User: How does this starting nanobody sit on its target, a cyclic nucleotide-binding domain-containing protein from Actinomycetota?

Target: MAERSEVERLAGVELFTGLTRKELRVIAGLAKALSFPEGAVVAEEGTPGGRFFLILDGEAKVTVGNRTRRVLRAGDYFGEISLIDGQPRSATIVAATPLRTLALAEWNFRSALLTNPGIARKLLVELCRRLRSAESSVTA

Nanobody: QVQLQESGGGLVQAGGSLRLSCVASGRITDSHQFVWFRQAPGKERKFVAAILRRTITYAESVKGRFTISRDNAKNTVHLQMNSLKPEDTAVYYCHSLDYGTYENYWGKGTQVTVSS

The two are predicted to dock like this:
């Protein structure tokens, strides 16, 4: 019941668009539910990447230096870029409200990508889409 | 495995100060986030303050009055509470999340009572 509810929540995430139910179940089985109270630091700029986080409920602030760059909400995620490219986290994430997430530890995230090449391909395509969108915003 | 033990609670008059301590068994490192929560009778547990490395956050209701700090060499986290109000009355809990393993640890709590 809880596992199926997690699969349904994952199915609604834009990044996972097009993944099969089986692929989503693999991700849900590797994920850990983590909750953070308002104000908690969830990820810190300049540190090694450690987790991929999908927000189930609540809001988080993305800050670089002392400036808030954007707010993340349910369905949004963070931490994927550092896990993919191996570079330190580029931003600090602070829970702006009570925050409920599904988190994948680095090894589980990497394992999911290695054992499910379809997942990795879909994630790469989605990240490319985001990169093209970000380039358009900067050049405009 | 980490075990947390809070201390420093007690009875204090409004306007007074208390300093809470949370001692961890085992060595705490930069991968450990520490959070203070509080729970008034019959209420849900509420965030008070968090520290992860250099990043510190506070609940709005305690900003300017409370200060969180850590001493990794002594495996200790502190909460300095100044200008205490009756509404600060609660059991205060220390919580730790190990960023490397996702292991969560909770202390048993220490009572703070602020009389008017």

Expert: It has no reliably predicted position. Every structure and binding effect here is computed rather than measured. Numbering runs sequentially along each chain, not by an antibody scheme, and all mutations are in the nanobody.

User: How's binding affected by glutamine 33 to methionine in CDR1 and leucine 52 to tyrosine in CDR2?

Expert: Negatively, by prediction. Neither version docks convincingly, so contacts can't explain why.

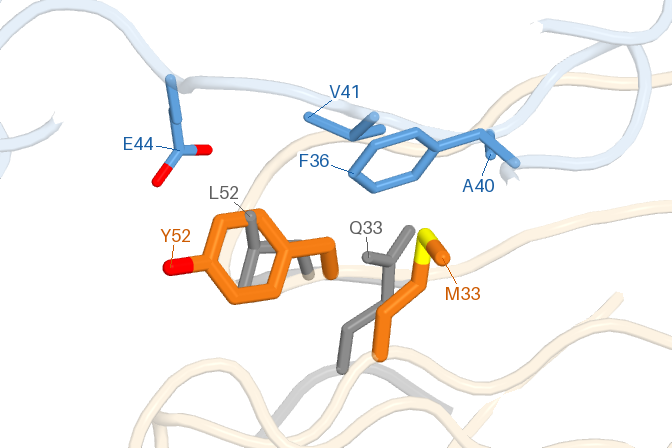
Glutamine 33 to methionine and leucine 52 to tyrosine, old side chains gray and new orange, with target Phe36, Ala40, Val41 and Glu44 blue. Only one of the repeated predictions is pictured each time, with dashes for its possible hydrogen bonds; the description keeps to bonds found in a majority of the models.

User: My budget only covers improvements. Does arginine 53 to tryptophan with threonine 55 to arginine, both in CDR2, qualify?

Expert: It doesn't; predicted binding goes down. The placement remains uncertain, and so does the cause.

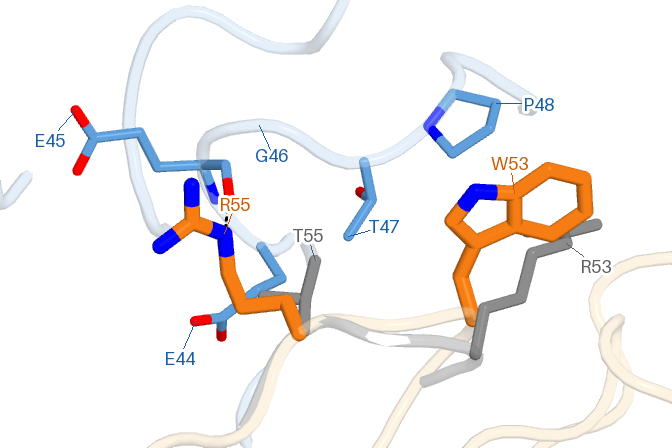
Arginine 53 to tryptophan and threonine 55 to arginine near target Glu44 and Thr47, the old binder overlaid on the new pose.

User: Is valine 35 to isoleucine in CDR1, with alanine 50 to tryptophan in CDR2, predicted to be an improvement?

Expert: No, a step backward. Both add bulk, but there is no trustworthy pose to interpret. The start remains the working design.

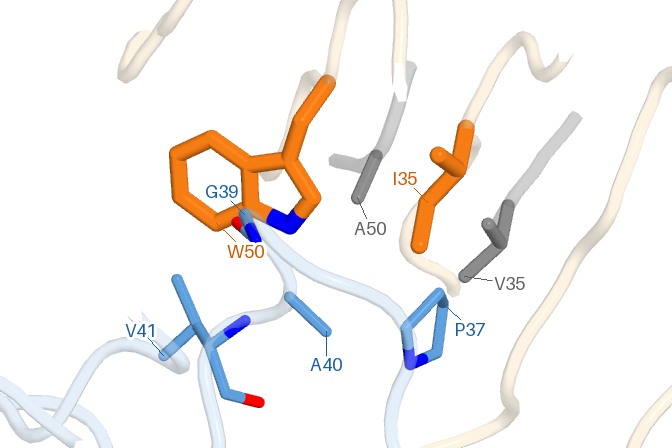
Valine 35 to isoleucine and alanine 50 to tryptophan near target Ala40 and Val41.

User: Does threonine 57 to arginine in CDR2, with asparagine 104 to glutamine in CDR3, leave binding intact?

Expert: Yes, and predicted binding improves. A credible pose appears, with Arg57 against target Val94 and Gln104 hydrogen-bonded to the target's Ser35 backbone. Longer side chains may supply the reach, though neither earns sole credit. Both enter the working design.

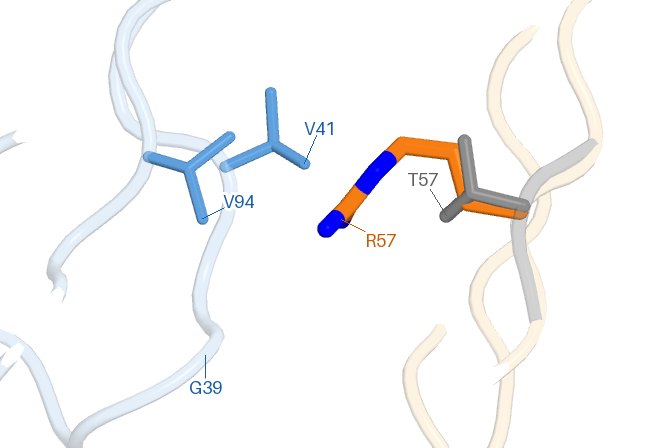
Threonine 57 to arginine near target Gly39 and Val94, the old binder overlaid on the new pose.

User: Is arginine 57 to valine with tyrosine 102 to phenylalanine harmful or helpful?

Expert: Arg57 rests on target Val94. Tyr102, in CDR3, nestles among target Leu34, Phe36, Val42, Arg51 and Phe53, hydrogen-bonding to the Val42 backbone. Harmful, the prediction suggests. Phe102 lacks the hydroxyl and loses target Val42 and Phe53, while Val57 only grazes the surface. Either could matter.

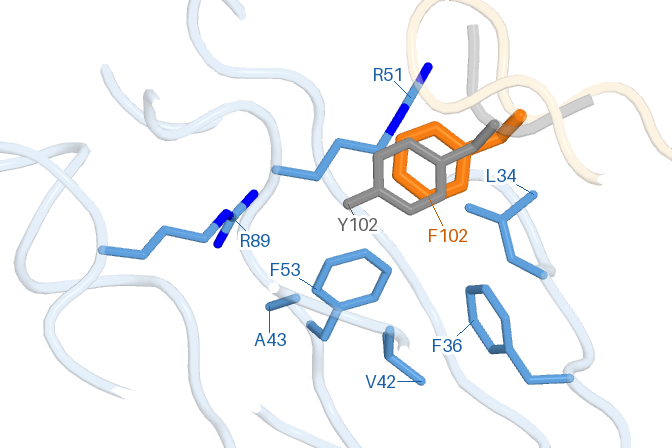
Tyrosine 102 to phenylalanine near target Phe36, Val42 and Phe53.

User: Summarise the consequence of histidine 95 to arginine with tyrosine 102 to arginine.

Expert: His95, in CDR3, lies against target Pro37, and Tyr102 occupies that largely hydrophobic patch. Greatly reduced predicted binding. No dependable pose survives, perhaps because both sites suit rings better than flexible, charged chains.

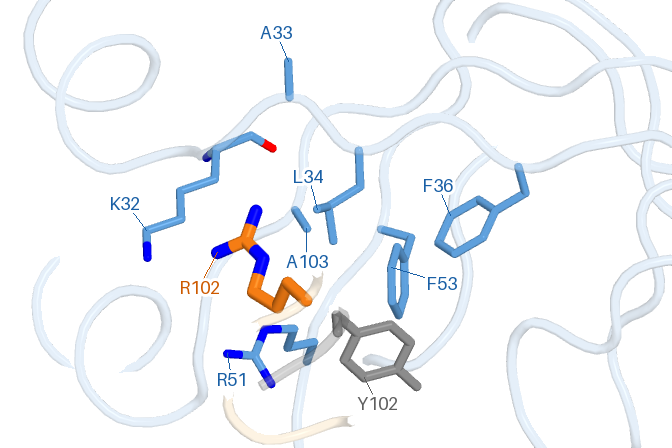
Tyrosine 102 to arginine near target Phe36 and Arg51, overlaid on the earlier pose.

User: How's binding affected by arginine 53 to serine and tyrosine 99 to methionine?

Expert: Arg53 brushes target Glu44 and Thr47; Tyr99, in CDR3, hydrogen-bonds to the target's Val41 backbone and touches its Val42. Very positively, in the prediction. Ser53 skims target Glu44, while Met99 lies against both valines. A flexible, nonpolar chain plausibly fits them better, though its effect isn't isolated. Both mutations carry forward.

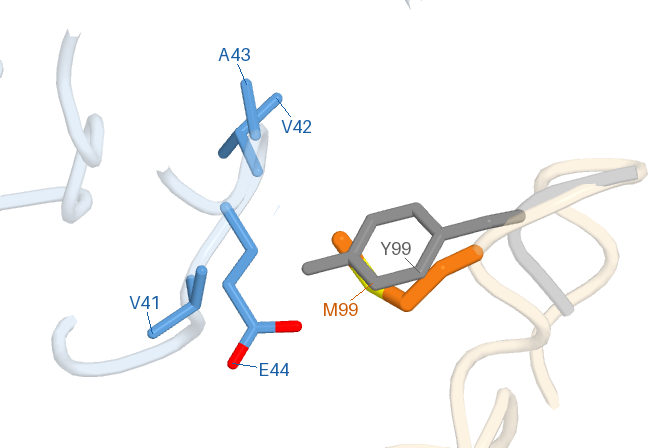
Tyrosine 99 to methionine near target Val41 and Val42.

User: Does valine 35 to tryptophan with arginine 57 to histidine qualify for my budget?

Expert: Val35 makes no lasting contact; Arg57 now touches target Gly39 and hydrogen-bonds to its backbone. It doesn't; predicted binding falls sharply. Trp35 reaches target Ala40 and Val41, but His57 hardly engages. The pose shifts, parting Gln33 from target Val41 and His95 from target Pro37. Tryptophan's bulk, arginine's removal or both may be responsible.

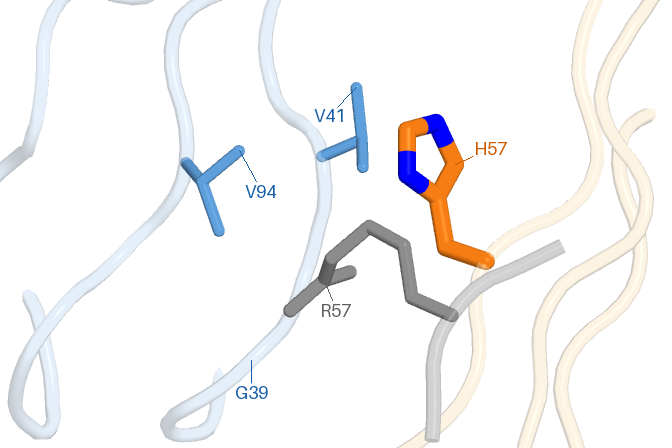
Arginine 57 to histidine near target Gly39, Val41 and Val94.

User: Would valine 35 to phenylalanine with tyrosine 102 to isoleucine improve on the working design?

Expert: Val35 is unengaged, whereas Tyr102 spans its patch. No, a large predicted step backward. Phe35 meets target Ala40 and Val41, but Ile102 loses target Val42 and Phe53, and Gln33 and Arg57 lose their bonds to the target backbone. Isoleucine probably lacks the necessary reach.

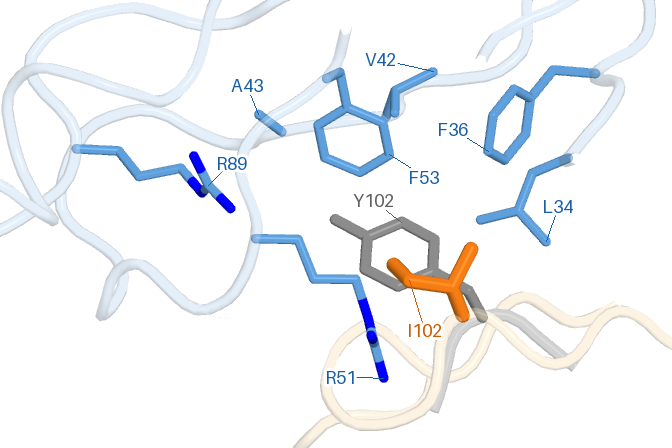
Tyrosine 102 to isoleucine near target Phe36, Val42 and Phe53.

User: Does valine 35 to phenylalanine with threonine 101 to isoleucine leave binding intact?

Expert: Val35 has no steady partner, and Thr101, in CDR3, grazes target Arg51. Yes, predicted binding is essentially untouched. Phe35 again meets target Ala40 and Val41, and Ile101's backbone bonds to target Arg51. Gln33 and Arg57 lose the same bonds as before, suggesting that replacing Tyr102 drove the previous step's decline. Neither mutation is kept.

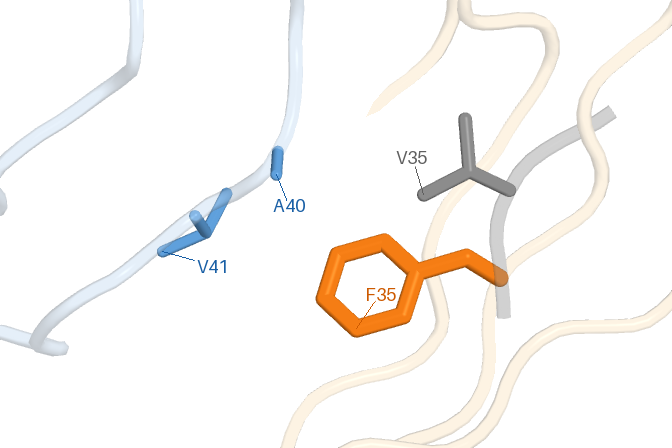
Valine 35 to phenylalanine near target Ala40 and Val41.

User: Is serine 53 to arginine with glutamine 104 to asparagine harmful or helpful?

Expert: Ser53 skims target Glu44; Gln104 bonds to target Ser35 and leans on target Phe36. Harmful, as modelled. Arg53 gains a salt bridge with target Glu44, but Asn104 keeps only its hydrogen bond, and Tyr102 stops packing against target Val42. The shorter amide may cost more than the bridge provides.

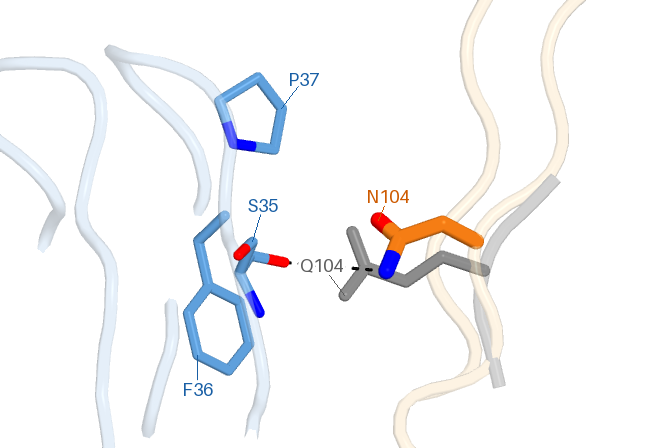
Glutamine 104 to asparagine near target Ser35 and Phe36.

User: Summarise the consequence of histidine 95 to asparagine with tyrosine 102 to arginine.

Expert: His95 meets target Pro37, and Tyr102's partners include target Arg51. Much reduced predicted binding. Asn95 scarcely reaches the proline, while Arg102 puts positive charge beside the target's arginine. Repulsion and lost packing probably both contribute.

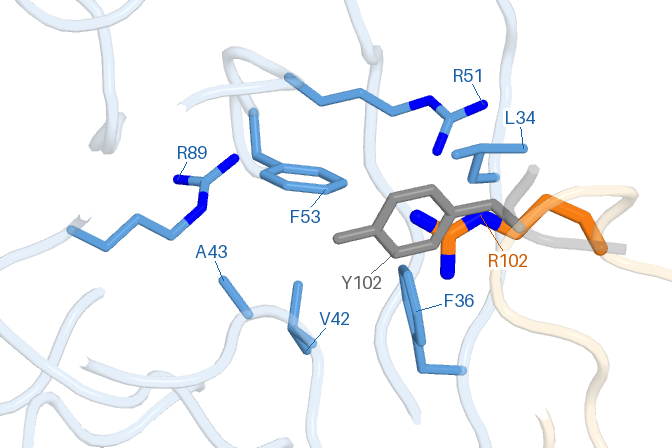
Tyrosine 102 to arginine near target Leu34, Phe36 and Arg51.

User: How's binding affected by leucine 97 to tryptophan and tyrosine 102 to leucine?

Expert: Both CDR3 residues touch target Phe36. Very negatively, by prediction. The variant cannot be placed reliably, so crowding by tryptophan and loss of tyrosine's anchoring are only possible explanations.

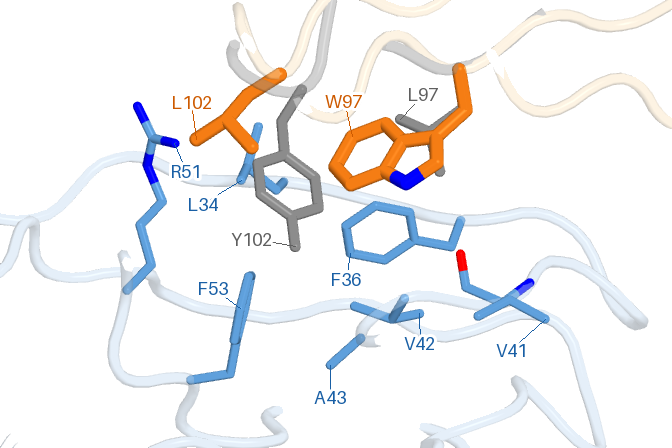
Leucine 97 to tryptophan and tyrosine 102 to leucine near target Phe36 and Val42, overlaid on the earlier pose.

User: Does phenylalanine 34 to leucine with serine 53 to arginine earn a place in my budget?

Expert: Phe34, in CDR1, has no steady target contact, and Ser53 only skims target Glu44. It qualifies; predicted binding goes up. Arg53 presses against that glutamate and forms a salt bridge, a plausible source of the gain. The nanobody's Leu34 stays unengaged but could help indirectly. Both join the working design.

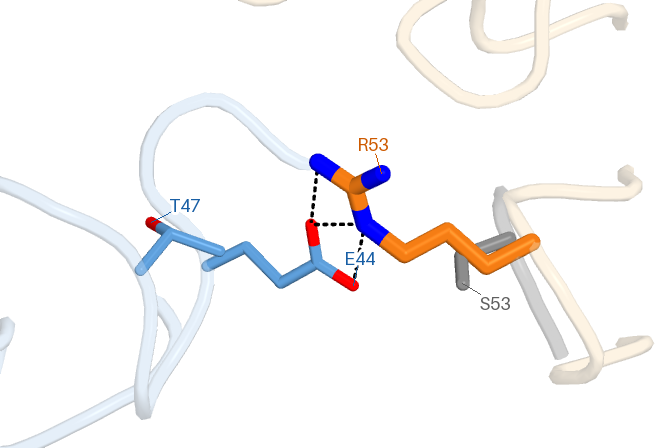
Serine 53 to arginine near target Glu44 and Thr47.

User: Is leucine 52 to valine with tyrosine 102 to arginine an improvement on that design?

Expert: Leu52 lies across target Val41 and Glu44, and Tyr102 holds its usual patch. No, a major predicted step backward. No convincing pose remains. Arginine may again be repelled by target Arg51, and valine's share is unknown.

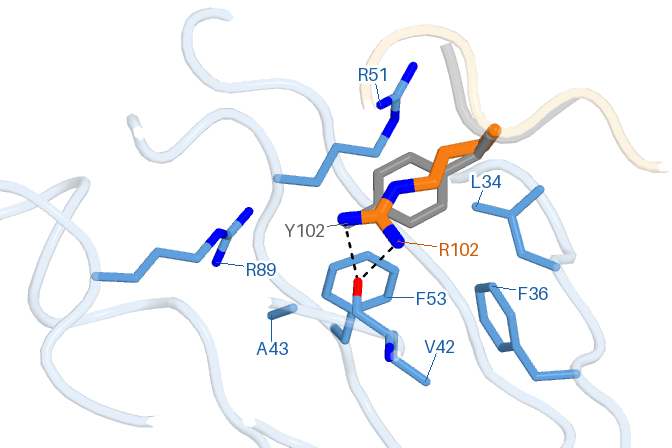
Tyrosine 102 to arginine near target Val42, Arg51 and Phe53.

User: Does arginine 57 to methionine with threonine 101 to tryptophan leave binding intact?

Expert: Arg57 bonds to the target's Gly39 backbone, and Thr101 brushes target Arg51. No, it severely impairs predicted binding. Both replacements make only glancing contacts. Methionine's side chain cannot donate that hydrogen bond, but an earlier variant loses it without a net penalty, so the contacts don't fully explain this drop.

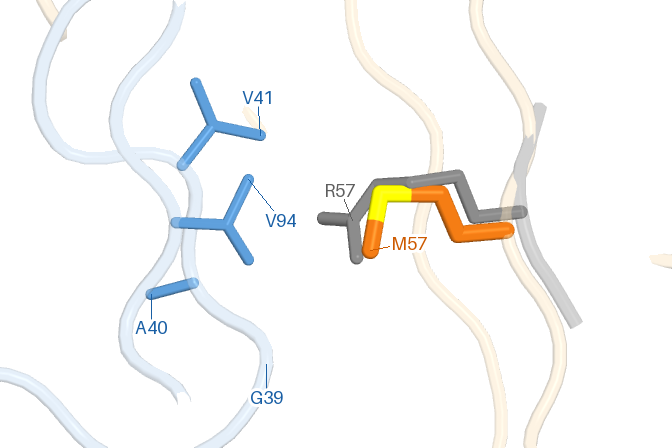
Arginine 57 to methionine near target Gly39, Val41 and Val94.

User: Is methionine 99 to tyrosine with glutamine 104 to histidine harmful or helpful?

Expert: Met99 covers target Val41 and Val42; Gln104 engages target Ser35 and Phe36. Very harmful, the prediction indicates. Tyr99 retains both valines and adds a hydrogen bond, but His104 loses target Phe36, Tyr102 loses target Val42, and Trp106 leaves target Pro37. The stiffer rings may unsettle their neighbours.

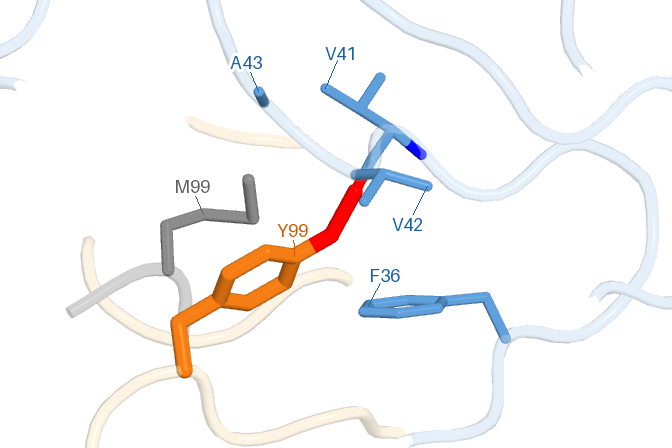
Methionine 99 to tyrosine near target Phe36, Val41 and Val42.

User: Summarise the consequence of arginine 53 to tyrosine with leucine 97 to glycine.

Expert: Arg53 pairs with target Glu44, and Leu97 rests on target Phe36. Sharply reduced predicted binding. Neither replacement holds a contact. Since serine is tolerated at 53, losing leucine's packing, or loosening CDR3 with glycine, may matter more.

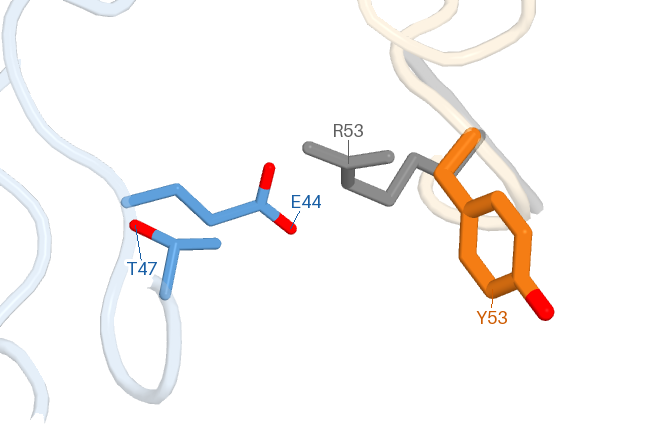
Arginine 53 to tyrosine near target Glu44 and Thr47.

User: Which design comes out best?

Expert: The working design carrying phenylalanine 34 to leucine, threonine 57 to arginine, tyrosine 99 to methionine and asparagine 104 to glutamine, with the original Arg53 restored. It has a confidently modelled interface and is predicted to bind far better than the start.

Its sequence is: QVQLQESGGGLVQAGGSLRLSCVASGRITDSHQLVWFRQAPGKERKFVAAILRRTIRYAESVKGRFTISRDNAKNTVHLQMNSLKPEDTAVYYCHSLDMGTYEQYWGKGTQVTVSS

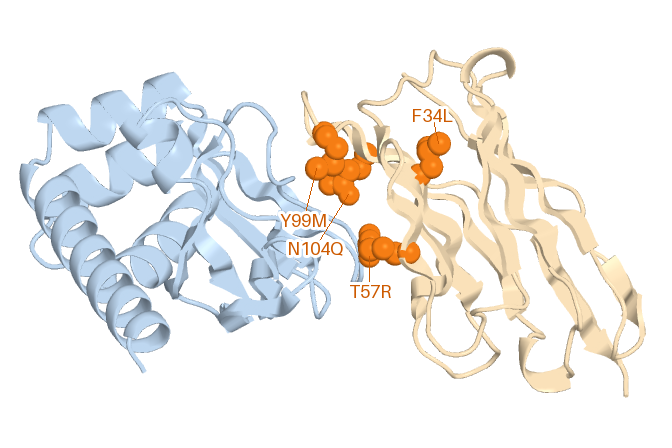
The final complex, target pale blue and binder pale orange, with side chains that differ from the start as orange spheres.

User: What does this target want from a binder?

Expert: The predictions favor tyrosine at 102, its ring in the patch around target Phe36 and its hydroxyl available to the target's Val42 backbone. They also favor nonpolar Leu97 on target Phe36, with Met99 and Leu52 on target Val41. The rings of His95 and framework Phe37 and Trp106 gather around target Pro37, and framework Phe47 covers target Gly39.

Long polar side chains complete the interface: Gln33, Arg57 and Gln104 bond to the target backbone at Val41, Gly39 and Ser35 respectively, while Arg53 pairs with target Glu44.

Because the mutations come in pairs, individual preferences remain inferences. Still, the predictions argue against replacing Tyr102, especially with positive charge beside target Arg51, and against giving up Arg57, His95, Leu97 or Gln104. Extra bulk at nanobody position 35 can add contacts, but brings no predicted gain.